# Mutating a minibinder against a HAD superfamily hydrolase

The target is a HAD superfamily hydrolase (TIGR01509 family) from Pseudonocardiaceae.

Target sequence: MPAEAVLFDFNGTLSDDEPLLLRIFTELFAEHLNWRMSPDEYYTRLAGLSDEEIVRTAVTERIGDSPDTVRLLLDRRRQRYRELFAERPTITESALALVQLLSERGIPQGIVTGASRIDVSYALSTVGIEDQFDALVCMEDVHAGKPDPEGYLRGARELGIRPERTYVFEDSVPGLRAARAAGMVGVAVVGTRPAGELRAEAHAVLDRLDTTAWQLLGEEN

Starting binder sequence: DDYLLILSKDDDGNVWVEVYDRDDPDGDPLMVVFFGPDESDEQRRWISDLRRGLVDPRSSRRFRRRR

Structure prediction before any mutation:
Amino acid sequence: MPAEAVLFDFNGTLSDDEPLLLRIFTELFAEHLNWRMSPDEYYTRLAGLSDEEIVRTAVTERIGDSPDTVRLLLDRRRQRYRELFAERPTITESALALVQLLSERGIPQGIVTGASRIDVSYALSTVGIEDQFDALVCMEDVHAGKPDPEGYLRGARELGIRPERTYVFEDSVPGLRAARAAGMVGVAVVGTRPAGELRAEAHAVLDRLDTTAWQLLGEEN
Amino acid sequence: DDYLLILSKDDDGNVWVEVYDRDDPDGDPLMVVFFGPDESDEQRRWISDLRRGLVDPRSSRRFRRRR
């Protein structure tokens, strides 16, 4: 079924930055929570959740409910991410090429992310593609994060396209479950999780985000 | 028929499609095909045909090139 709209997850999908986020959260949780979080713990339990949910989960489990600590760690995560992104942007040329292709073909596109609006806008403007998106649904815009479908449903509504005609690109199980719960076509992008975990949750799998996606999205001749 | 498709691009620009049974996504692929970089329209049509049930990967060879 040809796509009438596309919604991208940001971290780990449009931006190849989940290893960067793992590094950031590992450092912050060790320093502030005395938690030596393993990569497996991150990718299995936290990746794909909003930044607030990730931090709140870690804080609550390790030291109990502490809104001040959550706020501190979110602020530190923002600062650190910007430093690293400015040094080496993680939105790849192949992802940029797909965004350009969709624009050229008149396919509405948007972003649905657990990251904050200011952080996503910073990244998009830094690589010059902020104007390419007709919807931007961020952490602040929803009451429930992935795997709840709220964000994706809002994104499709802002694009004016029915969920069943919307394709979602995601790198995480919570994100793919959100897409399925929204009635959308979920396409997994390998990089954050092993392909085997993603196969059970997605309609299709890509080994990277690039214009190969058009083979799934475009009209037949 | 509801299939799981895995797409990947190799160093020569060929796009490979591995077709799996949705109910056995960890099993062996039902079919593996690839198309060259100048066969993009042909591949998109083939994928559409597969999704519509006009191609039966269970009756095909393990490897097939679409032309």

All structures and binding effects here are computed predictions, not measurements.

## 1. L4Y, L5K, L7D and V15G

What happens when the starting binder takes L4Y, L5K and L7D in its first strand and V15G in its second?

Result: Predicted affinity decreases sharply, so the start remains the running best. Originally, binder L5 and L7 hydrogen-bond to the target backbone at V205, while L4 rests against target R199 and A204, L7 against L206, T212 and L216, and V15 against T212. The variant has no reliable pose. Placing aspartate among target leucines is a likely cost, though the four mutations cannot be separated.

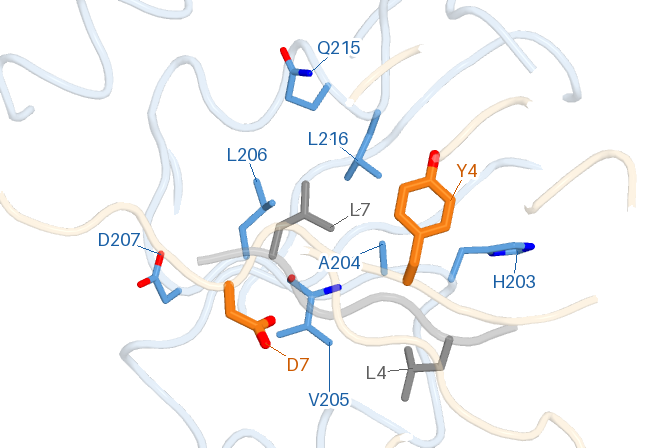
L7D and L4Y laid onto the starting pose, with old side chains gray, new ones orange and target residues, including A204, L206 and L216, blue. These views use one predicted model apiece and draw its polar contacts as dashes; only those that persist from model to model count as bonds in the text.

## 2. I6V, D23N, M31A and R51W

How does the binder fare with strand mutations I6V and M31A, loop mutation D23N and helix mutation R51W?

Result: Predicted affinity increases, and this variant becomes the running best. Binder R51 hydrogen-bonds to target Y167 and the backbone of L216, whereas W51 lies against target H203. A broad ring may suit this partly nonpolar patch, but its effect is not isolated. The smaller binder V6 only grazes target R199 and V205, and positions 23 and 31 make no lasting contact. Elsewhere, binder Y20 settles against target R199, while L7 loses its backbone bond to target D207.

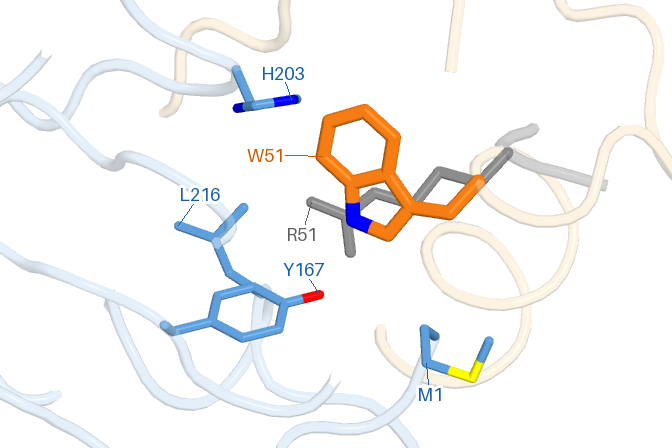
R51W beside target M1, Y167, H203 and L216.

## 3. R22D, P25A, Q43I and W51R

What follows from R22D and P25A in a binder loop, together with Q43I and W51R in the helix?

Result: There is a large decrease in predicted affinity, and the running best stands. In that design, binder R22 hydrogen-bonds to target A202 and H203, while P25, Q43 and W51 touch target R199, Q215 and H203, respectively. The variant cannot be placed with confidence. Arginine at 51 is compatible with the starting interface, so that reversion alone may not explain the loss.

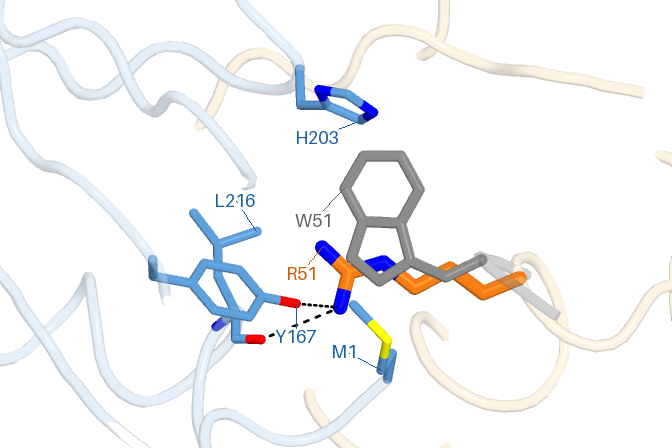
W51R near target M1, Y167, H203 and L216.

## 4. I47D and R52D

What do two aspartates in the binder helix, I47D and R52D, do?

Result: They greatly decrease predicted affinity, and neither is kept. Binder I47 rests on target Q215 in the running best, where R52 has no steady partner. With no dependable pose for the variant, the cause must be inferred: a short, charged side chain probably cannot replace isoleucine's packing. Added negative charge may also repel the target's acidic tail.

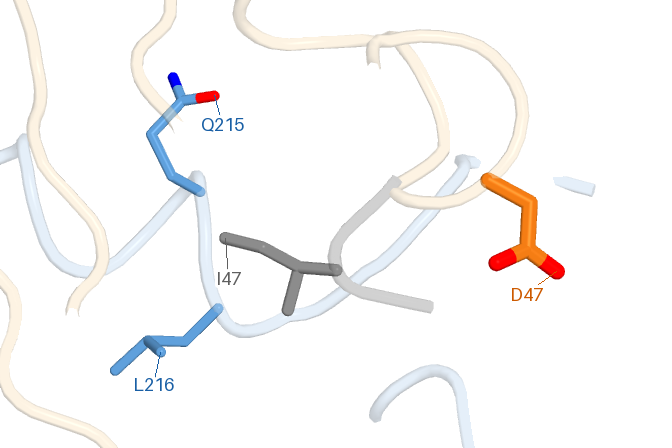
I47D laid onto the earlier pose, beside target Q215 and L216.

## 5. V6L and W51L

How does leucine serve at two binder sites, V6L in the first strand and W51L in the helix?

Result: Predicted affinity decreases steeply, leaving the running best unchanged. Before mutation, binder V6 brushes target R199 and V205, and W51 meets target H203. Afterward, the pose is uncertain. Hydrophobicity alone seems insufficient: leucine lacks tryptophan's flat surface and favors strands less than valine does, and either difference could matter.

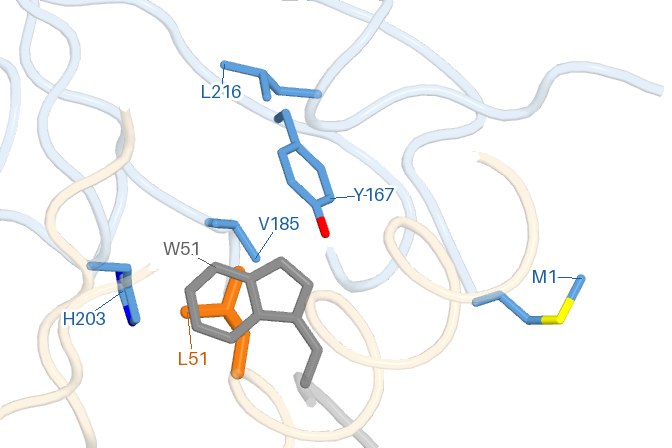
W51L with target Y167, V185, H203 and L216.

## 6. L7F, S8Y, Q43H and R44W

What if the binder gains rings through L7F and S8Y in the first strand and Q43H and R44W in the helix?

Result: The variant is dropped after a large decrease in predicted affinity. In the running best, binder L7 fits against target L206, T212 and L216, and S8 skims target D207. Binder Q43 and R44 both meet target Q215, with R44 also reaching W214 and G218. Bulky rings may crowd these sites, but no trustworthy pose confirms it.

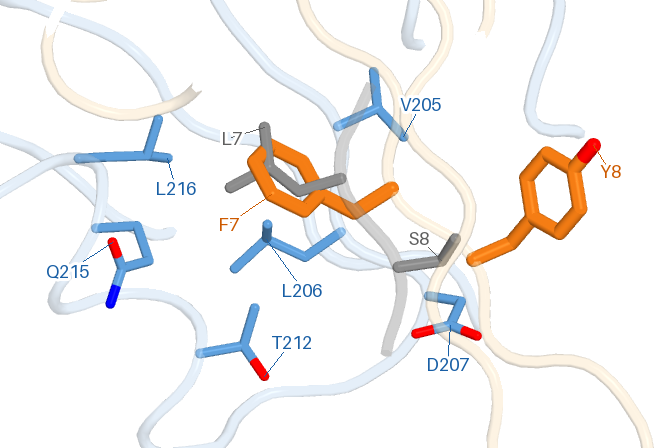
L7F and S8Y near target L206, D207, T212 and L216.

## 7. D1Y, L7G, Y20N and R45V

What is the effect of D1Y at the binder's N-terminus, L7G and Y20N in its strands, and R45V in its helix?

Result: Predicted affinity decreases greatly, and the running best holds. The mutations remove binder L7's nonpolar side chain, the Y20 ring that lies on target R199, and the R45 charge that pairs with target E219. Binder D1 has no stable contact to lose. The new pose is unresolved, but glycine at 7 plausibly leaves a gap and loosens the strand.

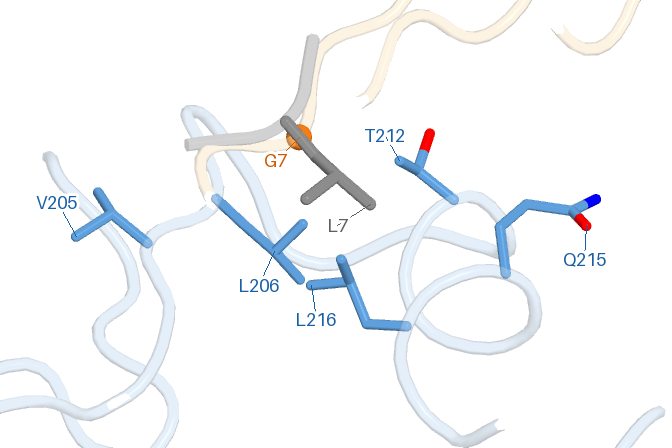
L7G beside target V205, L206, T212 and L216.

## 8. D1L, L5M, R22L and R44Y

How does the binder respond to D1L and R22L in loops, L5M in the first strand and R44Y in the helix?

Result: A steep decrease in predicted affinity rules this set out. In the running best, binder L5 pairs with the backbone of target H203 and V205, R22 hydrogen-bonds to target A202 and H203, and R44 to target G218. No convincing pose emerges. Methionine could keep the backbone bonds and D1 has no steady contact, so suspicion falls tentatively on the arginine replacements.

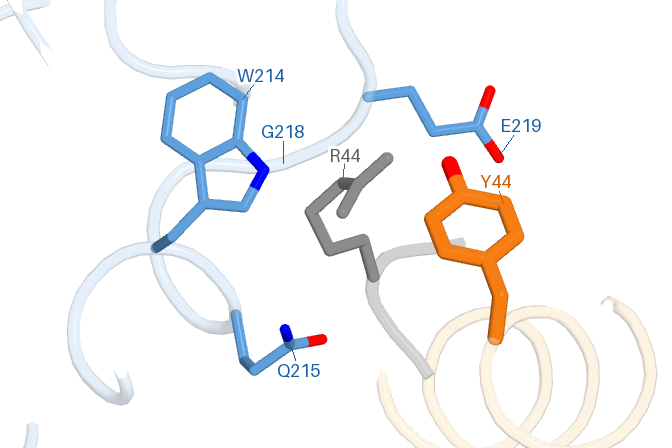
R44Y laid onto the earlier pose, near target W214, Q215, G218 and E219.

## 9. D1M and F63Y

What comes of D1M and F63Y, in loops near opposite ends of the binder chain?

Result: The pair increases predicted affinity and joins the running best. Unlike aspartate, binder M1 packs against target H203, while position 63 has no steady contact either way. Binder L4 also reaches target H203, and S40 and Q43 gain hydrogen bonds to target Q215. Methionine's flexible, nonpolar chain may extend the interface, although it is not tested apart from F63Y.

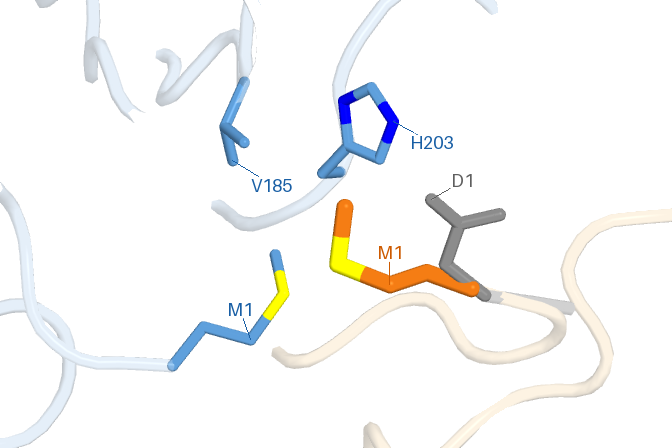
Binder D1M beside the target's M1, V185 and H203.

## 10. M1N, L7E, S48R and W51R

Where do terminal M1N, strand mutation L7E and helix mutations S48R and W51R leave the binder?

Result: Predicted affinity decreases sharply, and none is retained. In the running best, binder M1 touches target H203, S48 hydrogen-bonds to target E220, and W51 now lies on target Y167, V185 and A204. The variant's placement is unreliable. Arginine at 48 might complement target E220, but glutamate at 7 would face leucines, where burying a charge is probably costly.

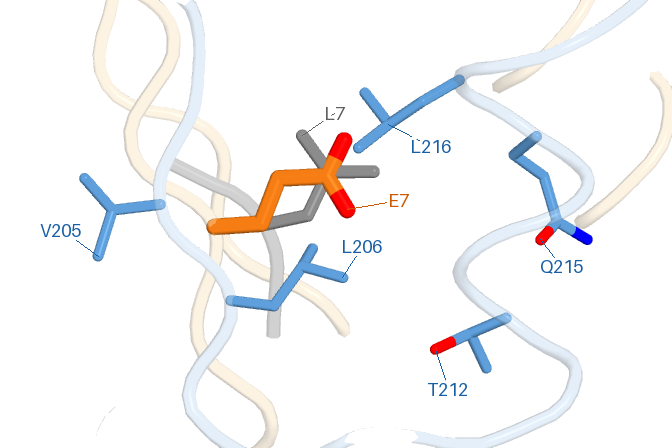
L7E near target V205, L206, T212 and L216.

## 11. Y20K, R22M, R44Y and I47F

What happens with Y20K in the binder's second strand, R22M in the following loop, and R44Y and I47F in the helix?

Result: The running best stays, as predicted affinity decreases by a wide margin. Binder Y20 had both packing and a hydrogen bond with target R199, as did R22 with target H203, while R44 and I47 lay against target Q215. Rigid rings may fit poorly around Q215, but without a credible new pose, no single mutation can be blamed.

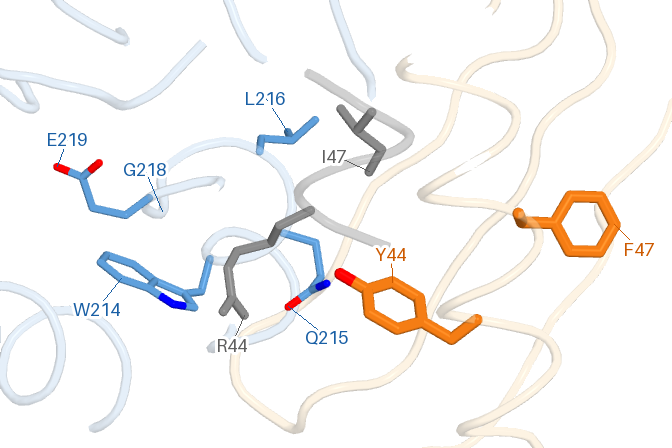
R44Y and I47F laid onto the earlier pose, beside target W214, Q215 and L216.

## 12. S8Q, Y20F, D26F and R52N

How do strand mutations S8Q and Y20F, loop mutation D26F and helix mutation R52N affect the binder?

Result: Predicted affinity is essentially unchanged, and the variant is not carried forward. Binder F20 loses tyrosine's hydrogen bond but still rests on target R199, and F26 gains packing against target G196. Binder N52 gives up a salt bridge to target E220, while Q8, like serine, hardly reaches target D207. The gains and losses may cancel, or each may be small.

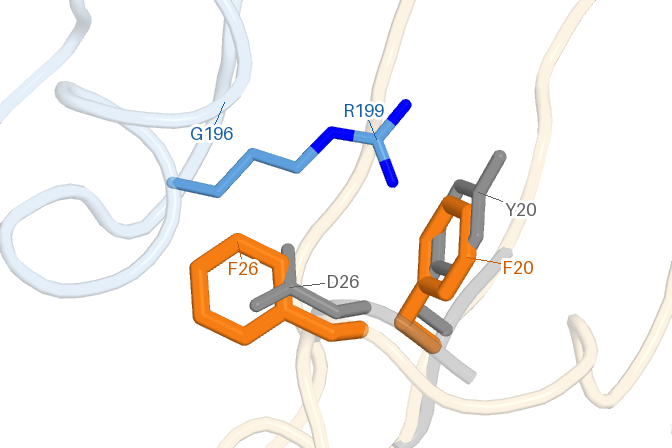
Y20F and D26F with target G196 and R199.

## 13. Y3S, V6E, R45Y and S48N

What results from Y3S near the binder's N-terminus, V6E in its first strand, and R45Y and S48N in its helix?

Result: Predicted affinity decreases greatly, so the running best is kept. Yet binder E6 forms a salt bridge with target R199, Y45 leans on target E219, and N48 hydrogen-bonds to the target's Q215 backbone instead of E220. Position 3 still only grazes target H203. Among the losses are hydrogen bonds from the backbones of binder L5 and S40 to target H203 and Q215. These contacts do not clearly explain so large a decrease.

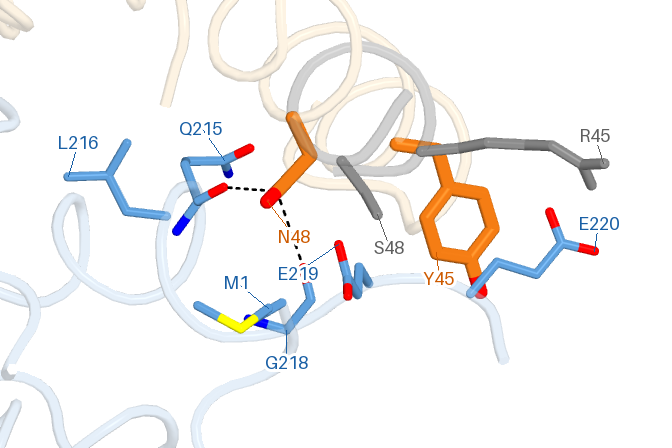
S48N and R45Y near target Q215, E219 and E220.

## 14. M1W, Y3M, E18Q and R44F

How does the binder do with M1W and Y3M in its opening loop, E18Q in the second strand and R44F in the helix?

Result: This variant shows a large decrease in predicted affinity and is set aside. Binder F44 touches target Q215, E219 and E220 but cannot make arginine's hydrogen bonds, and S40 loses its bonds to target Q215. Binder W1 loses methionine's contact with target H203, while positions 3 and 18 were marginal already. Disruption around Q215 is a plausible contributor, though not an isolated one.

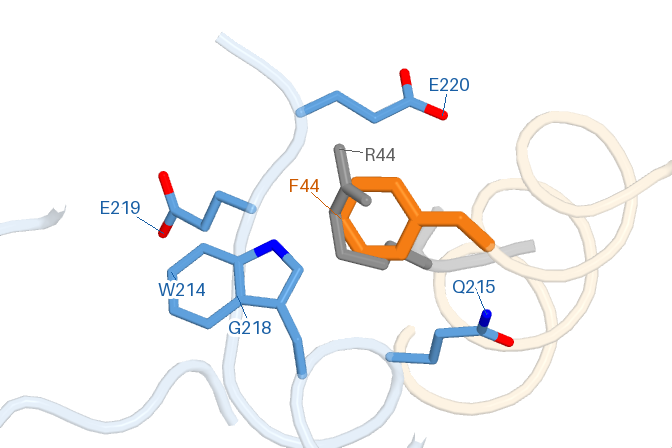
R44F beside target W214, Q215, E219 and E220.

## 15. R22P, F34E, R52A and S60D

What do R22P and S60D in binder loops, F34E in the third strand and R52A in the helix produce?

Result: Predicted affinity increases, making this the running best. Binder P22 gives up arginine's contacts with target H203, and A52 loses the salt bridge to target E220, so both arginines appear dispensable here. Positions 34 and 60 have no steady target partner. Binder I47 gains packing against target L216, but the contacts explain the improvement poorly. Proline might help by stiffening its loop.

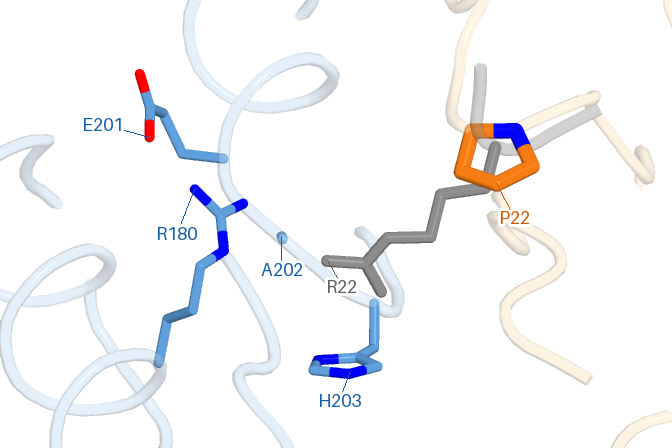
R22P near target R180, E201, A202 and H203.

## What this target wants from a binder

Variant 15 is the best overall, with predicted affinity far above the start. It carries D1M, I6V, R22P, D23N, M31A, F34E, R51W, R52A, S60D and F63Y.

Final binder sequence: MDYLLVLSKDDDGNVWVEVYDPNDPDGDPLAVVEFGPDESDEQRRWISDLWAGLVDPRSDRRYRRRR

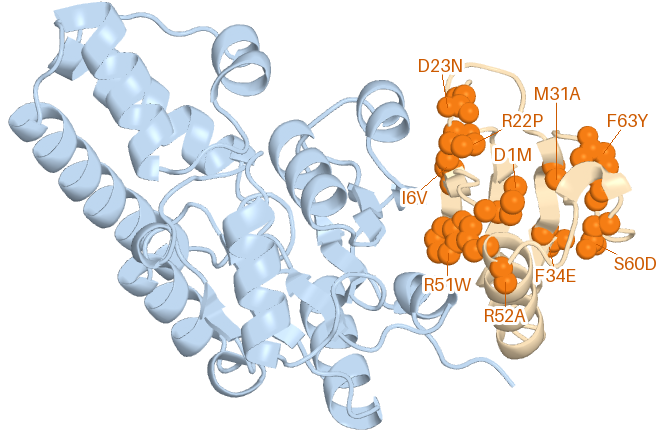
The final complex, with the target pale blue, the binder pale orange and side chains that differ from the start as orange spheres.

The predictions favor a binder strand that pairs through the backbones of L5 and L7 with target H203 and V205. Along it, they favor a compact valine at 6 against target V205 and leucine at 7 against target L206 and L216. Binder L4, P25 and an aromatic ring at 20 surround target R199, with the ring apparently mattering more than its hydroxyl.

On the binder helix, the predictions favor hydrogen-bonding side chains at S40, Q43 and R44 around target Q215, and an aliphatic I47 against target Q215 and L216. A broad tryptophan at 51 covers target Y167, V185, H203, A204 and L216.

They argue against acidic residues, glycine or phenylalanine at binder position 7, aromatic rings at 44, aspartate or phenylalanine at 47, and exchanging W51 for leucine or arginine. Extra salt bridges are no guarantee of higher predicted affinity. Because every variant combines mutations, each of these preferences remains an inference.